The target was a tyrosine-type recombinase/integrase from the Acinetobacter calcoaceticus/baumannii complex.

Target sequence: PLPGMIDIETVNQILDQPMPEKPIDQQMWLRDKAMLELLYSSGLRLAELQGLTIKDIDFNRHLVRSTGKGNKTRIVPFGKKAKESLLNWLTVYNIWK

Starting nanobody binder, numbered sequentially like the target: EVQLVESGGGVVQPGGSLRLSCVASRITSSDRVMAWYRQTPGNQRDWLATIFLTDPTAYADSVKGRFTVSRDNAKNTVYLQMNSLRPEDTALYYCRDLIDDYWGQGTLVTVSS

All structures and outcomes below were computed predictions, and none was measured in an experiment.

## Variant 1

F52Y with A58S left the binder's predicted hold on the target tighter than the starting design's. In CDR2, Tyr52 kept the phenylalanine's packing against target Met19, Leu30 and Asn88, though not Val92. Ser58 brought a hydroxyl that hydrogen-bonded to target Gln26, which alanine had only brushed.

Elsewhere, binder Tyr37 and Arg96 gained hydrogen bonds to the backbone of target Ile95 and Asn94, respectively, and binder Trp47 settled against that isoleucine. Neither substitution could be credited alone, and both were carried forward as the current lead.

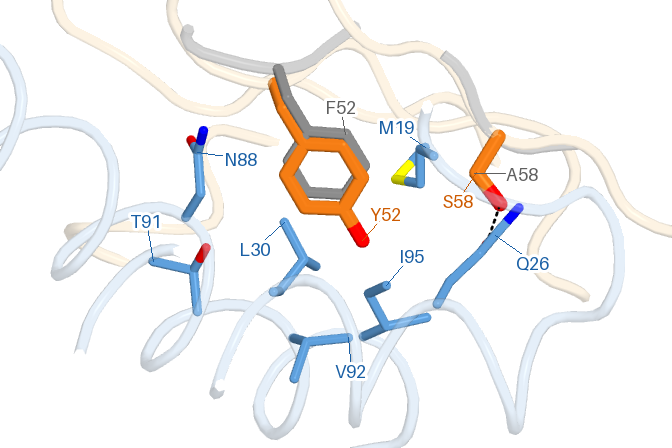
F52Y and A58S are shown near target Met19, Gln26, Leu30 and Asn88, with old side chains gray, new ones orange and target residues blue. In every panel, a dashed line is a polar contact in that particular model; the description keeps to bonds found in a majority of the models.

## Variant 2

The takeaway for Y52Q with L98T was that predicted binding deteriorated sharply. No reliable pose emerged. In the current lead, Tyr52 covered target Met19 and Leu30, while CDR3 Leu98 lay against target Thr91, Asn94 and Ile95. Smaller, more polar side chains probably covered these surfaces poorly.

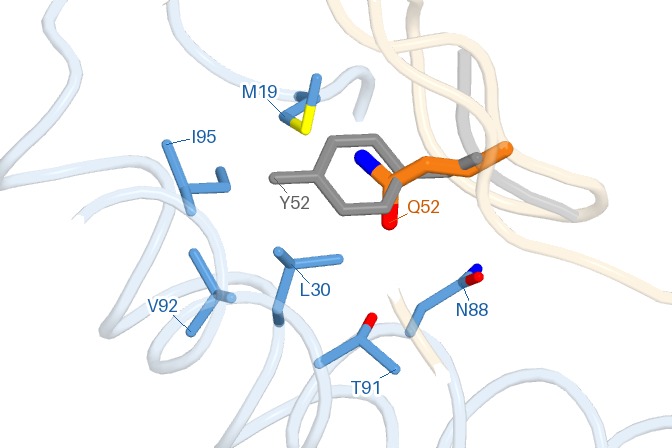
Y52Q is overlaid on the earlier pose near target Met19, Leu30 and Asn88.

## Variant 3

The S58G, I99E variant was modelled as a far weaker binder than the current lead. Its placement was uncertain. Glycine removed the hydroxyl that had bonded to target Gln26, and glutamate put a charge where CDR3 Ile99 had rested on target Thr91, possibly a costly place to shed water.

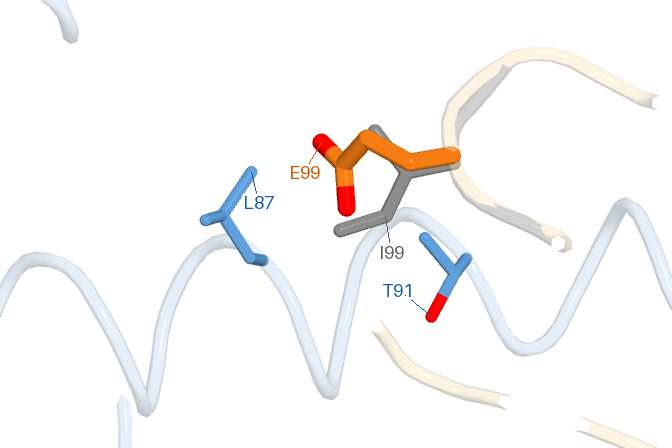
I99E is overlaid on the earlier pose near target Leu87 and Thr91.

## Variant 4

T54S, R96Q and I99V were predicted to leave the binder much less able to bind than the current lead. Ser54 gained a hydrogen bond to target Glu84, but Gln96 lost the arginine's bonds to the backbone of target Asn94 and Lys97, and the shorter Val99 hardly reached target Thr91. Binder Tyr37 and Leu98 also lost their hydrogen bonds, and Trp47 its packing. The gain in CDR2 apparently could not offset this wider loosening.

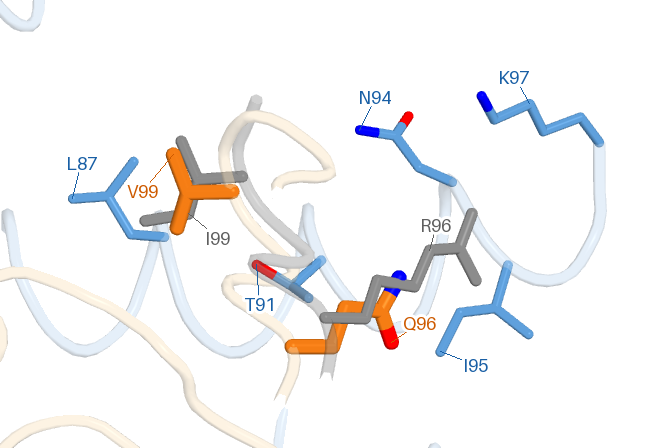
R96Q and I99V are shown with target Thr91, Asn94 and Lys97.

## Variant 5

V33I, P56N and R96K were expected to give much weaker binding than the current lead. There was no dependable pose to inspect. CDR1 Val33 had contacted target Thr91, and CDR2 Pro56 target Met19. Lysine kept the charge at binder position 96 but lacked arginine's branched hydrogen-bonding group, one possible cause among several.

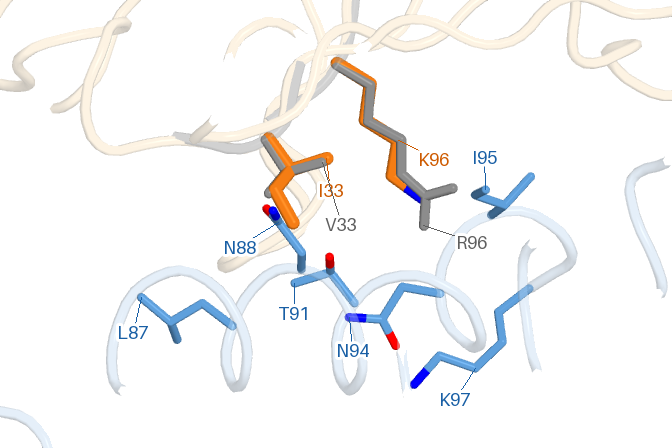
V33I and R96K are overlaid on the earlier pose near target Thr91, Asn94 and Lys97.

## Variant 6

Y52F, L98S and I99T left the computed hold far looser than the current lead's. The complex could not be placed reliably. Since Phe52 had packed against the target in the starting design, suspicion fell more on the small polar replacements in CDR3, where Leu98 and Ile99 had both covered target Thr91.

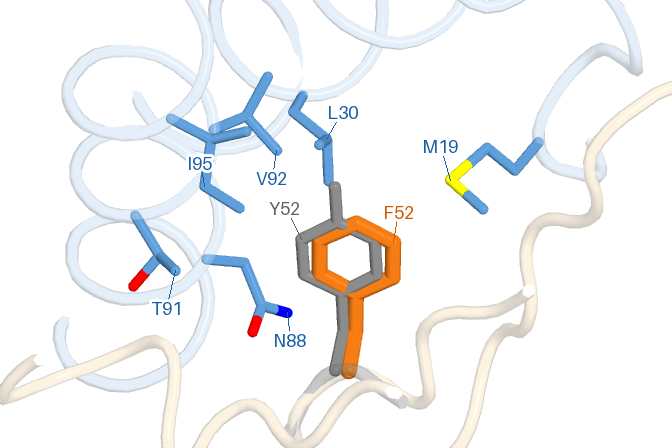
Y52F is shown with target Met19, Leu30 and Asn88.

## Variant 7

For Y52H with I99F, the takeaway was a steep fall in predicted binding. No convincing pose resulted. Histidine may have offered target Met19 and Leu30 too little nonpolar surface, or phenylalanine may have crowded target Thr91.

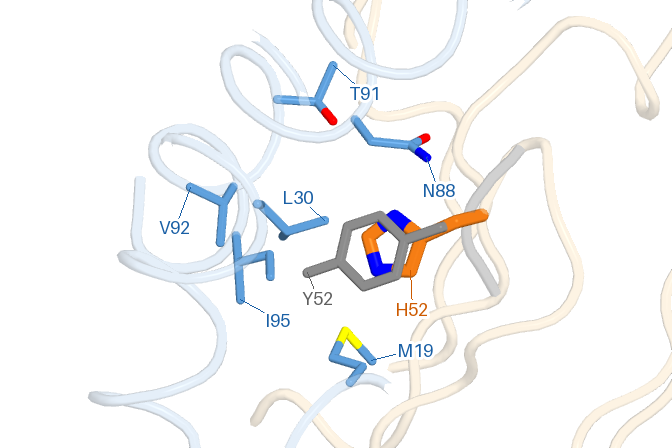
Y52H is overlaid on the earlier pose near target Met19, Leu30 and Asn88.

## Variant 8

The T50K, L53Q variant was a much weaker predicted binder than the current lead. Its pose stayed unresolved. CDR2 Leu53 had lain along target Glu84, Leu87 and Asn88, a helical surface that glutamine might suit less well. Lysine also added length and charge where Thr50 had grazed the hydrophobic target Ile95.

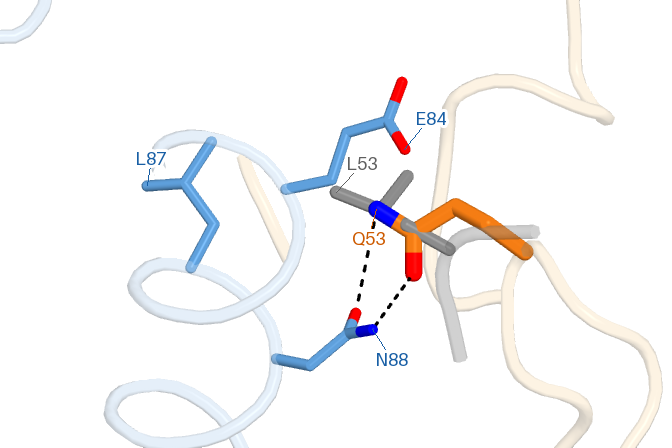
L53Q is shown with target Glu84, Leu87 and Asn88.

## Variant 9

V33F with L98F was predicted to leave the binder far less able to bind. No trustworthy pose was found. Both original side chains had met target Thr91 in the current lead, so two aromatic rings may have overfilled that space despite being hydrophobic.

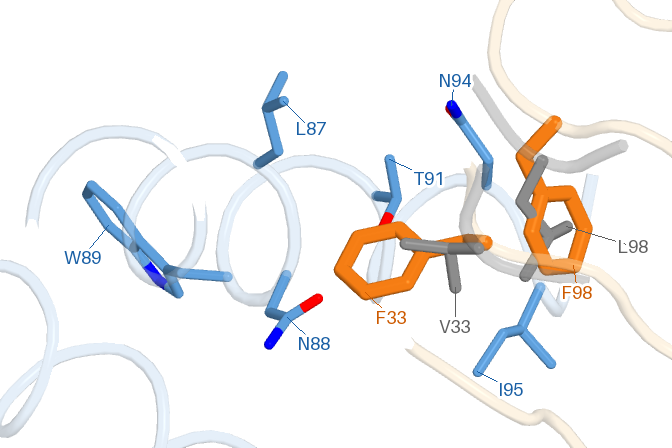
V33F and L98F are overlaid on the earlier pose near target Thr91, Asn94 and Ile95.

## Variant 10

The Y52M, R96E variant was expected to bind far more weakly than the current lead. Its geometry was uncertain, but a glutamate side chain could not donate the hydrogen bonds that Arg96 had made to the target backbone. The effect of losing the ring over target Met19 and Leu30 could not be separated out.

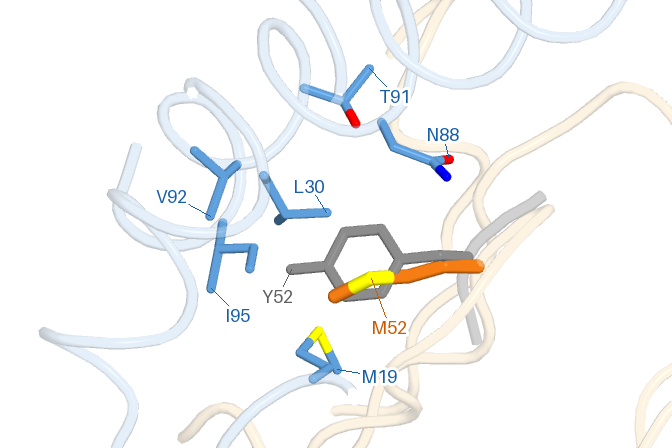
Y52M is overlaid on the earlier pose near target Met19, Leu30 and Asn88.

## Variant 11

Y52L, L53M and S58N greatly loosened the modelled hold relative to the current lead. Binder positions 52 and 53 remained hydrophobic and 58 polar, which hinted that shape mattered in CDR2, although no reliable pose was available to show how.

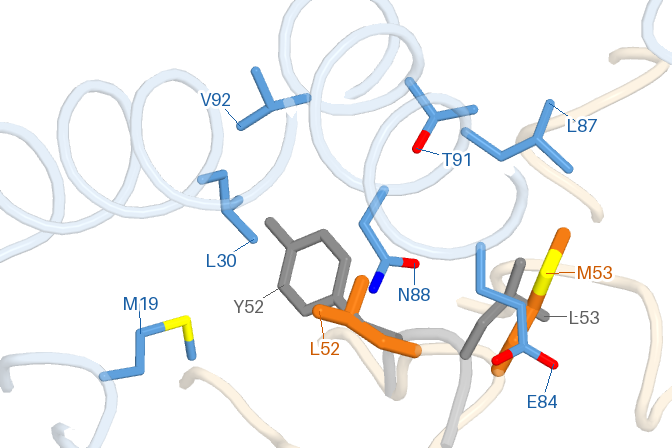
Y52L and L53M are overlaid on the earlier pose near target Met19, Leu30, Leu87 and Asn88.

## Variant 12

With L53H, P56L and R96E, predicted binding deteriorated badly. The binder found no clear placement. The current lead's packing on target Leu87, its proline against target Met19 and its arginine hydrogen bonds were all at stake, so no single cause stood out.

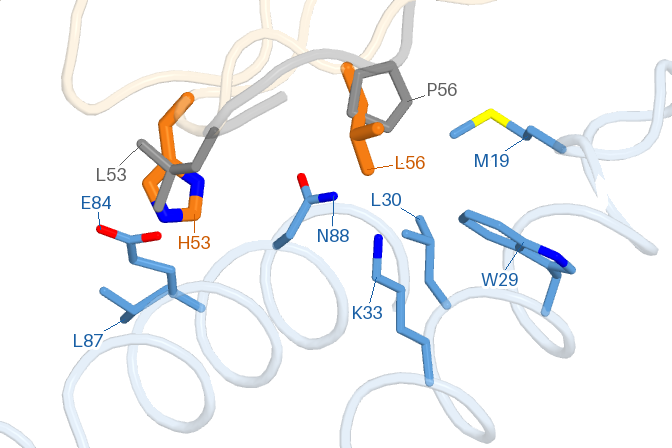
L53H and P56L are shown with target Met19, Trp29, Glu84 and Leu87.

## Variant 13

The L53I, S58F variant was computed to be a far weaker binder than the current lead. Its pose was doubtful. Isoleucine branches closer to the backbone and may have fitted target Leu87 and Asn88 poorly, while phenylalanine replaced a small partner for target Gln26 with a bulky ring.

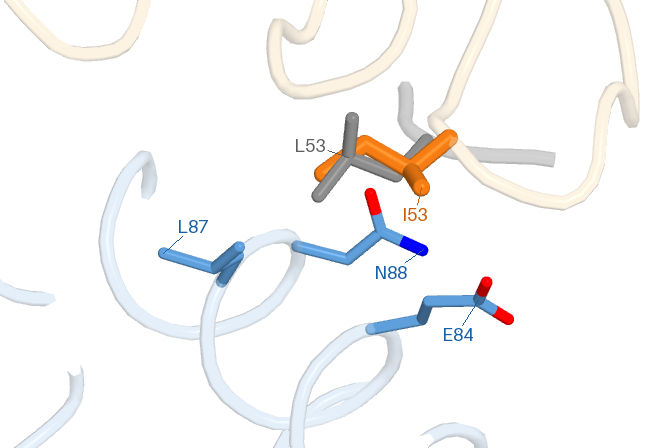
L53I is shown with target Glu84, Leu87 and Asn88.

## Variant 14

T54P with S58A was predicted to leave the binder about as able to bind as the current lead. Pro54 packed against target Glu84, which threonine had only skimmed. Ala58 gave up the bond to target Gln26, and binder Pro56 lost its packing on target Met19. Either those contacts mattered little or the new proline compensated. Neither substitution was kept.

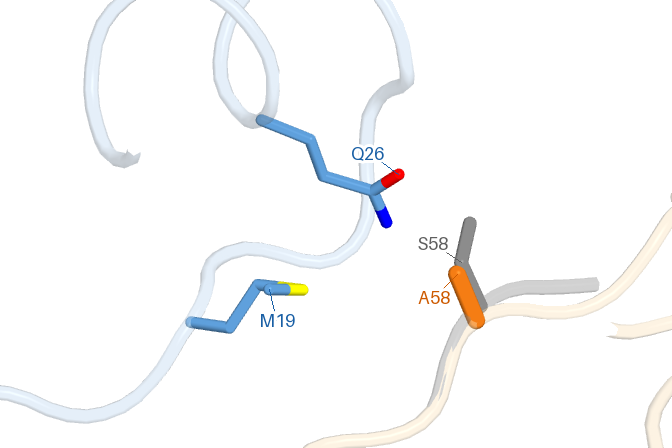
S58A is shown with target Met19 and Gln26.

## Variant 15

T54G, D55G and T57K were expected to give stronger binding than the current lead. The contacts did not explain why. Before and after, binder position 54 only grazed target Glu84, 55 had no steady partner and 57 brushed target Met19, while binder Val33 lost its packing on target Thr91.

The glycines may have eased the CDR2 turn, or the more positive loop may have suited nearby target Glu84. All three substitutions were carried forward into the current lead.

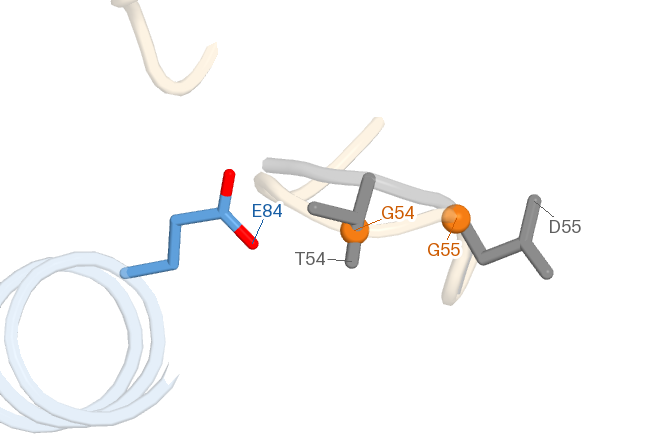
T54G and D55G are shown with target Glu84.

## Variant 16

Y52N, S58D and R96W left the predicted hold much looser than that of the new current lead. No credible pose emerged. Asparagine was probably too small and polar for target Met19 and Leu30, aspartate put a charge beside target Gln26, and tryptophan was unlikely to reproduce arginine's bonds to the target backbone.

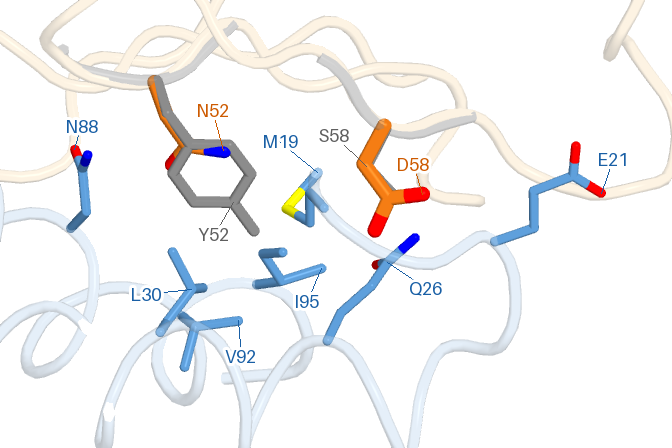
Y52N and S58D are overlaid on the earlier pose near target Met19, Gln26 and Leu30.

## Variant 17

The takeaway for Y52N with R96H was a large drop in predicted binding. The pose was again unreliable, even with Ser58 intact. That suggested a need for the binder's Tyr52 packing, the long reach of Arg96 toward target Asn94 and Lys97, or both.

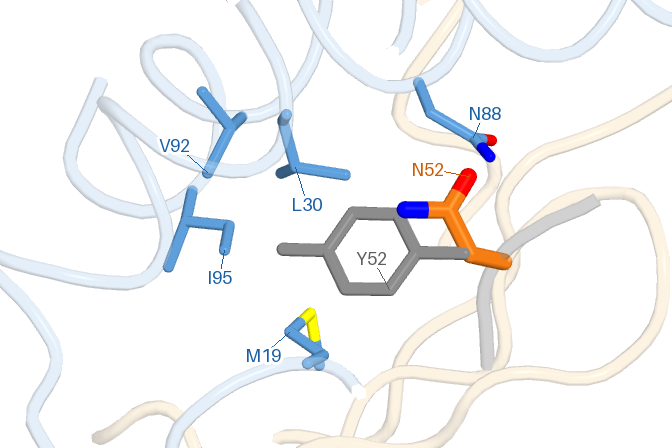
Y52N is overlaid on the earlier pose near target Met19, Leu30 and Asn88.

## Variant 18

The Y52M, L98S variant was modelled as a much weaker binder than the current lead. Met52 still covered target Met19, Leu30 and Asn88, and added Val92. Ser98, however, merely grazed target Thr91, losing leucine's packing on target Asn94 and Ile95 and its backbone hydrogen bond to that asparagine.

Binder Tyr37 and Arg96 lost their bonds too. Restored packing of binder Val33 on target Thr91 and a new bond from binder Lys64 to the backbone of target Glu21 did not make up the difference. The damage seemed centred on CDR3, though neither substitution was isolated.

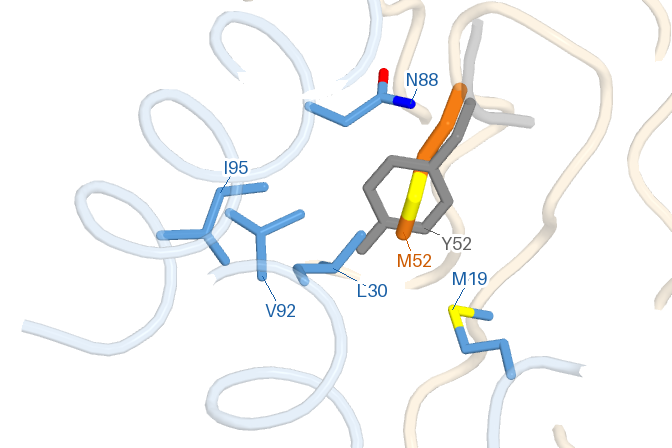
Y52M is shown with target Met19, Leu30, Asn88 and Val92.

## The resulting design

Variant 15 was the overall best, carrying F52Y, T54G, D55G, T57K and A58S. It was predicted to bind far better than the starting design, with moderate confidence in the interface.

Final sequence: EVQLVESGGGVVQPGGSLRLSCVASRITSSDRVMAWYRQTPGNQRDWLATIYLGGPKSYADSVKGRFTVSRDNAKNTVYLQMNSLRPEDTALYYCRDLIDDYWGQGTLVTVSS

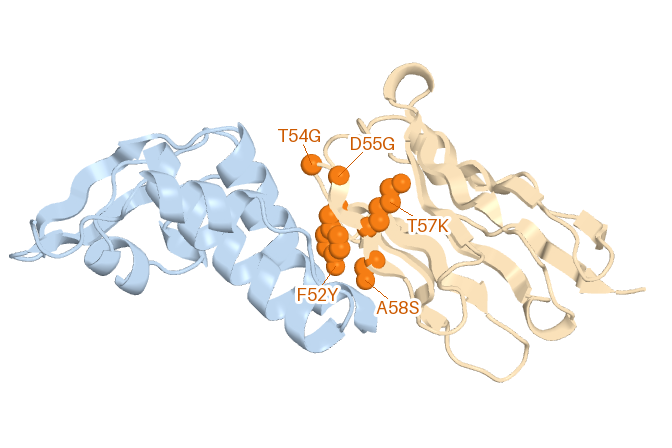
The final complex is shown with the target pale blue, the binder pale orange and side chains that differ from the start as orange spheres.

In CDR2, the predictions favored a large side chain, tyrosine in the best design, at position 52 over target Met19, Leu30 and Asn88. Beside it, they favored nonpolar Leu53 against target Glu84 and Leu87, and Pro56 against target Met19 and Trp29. A small residue suited position 58 near target Gln26, while binder positions 54, 55 and 57 offered room for change.

In CDR3, they favored Arg96 donating hydrogen bonds to the backbone of target Asn94 and Lys97, aliphatic Leu98 on target Asn94 and Ile95, and Ile99 on target Leu87 and Thr91. Framework Tyr37 and Trp47 completed the grip on target Ile95.

Because every variant combined substitutions, these preferences remained inferences. On that footing, the predictions argued against replacing the binder's Arg96, putting small or polar residues at its hydrophobic contacts, or adding aromatic bulk around target Thr91.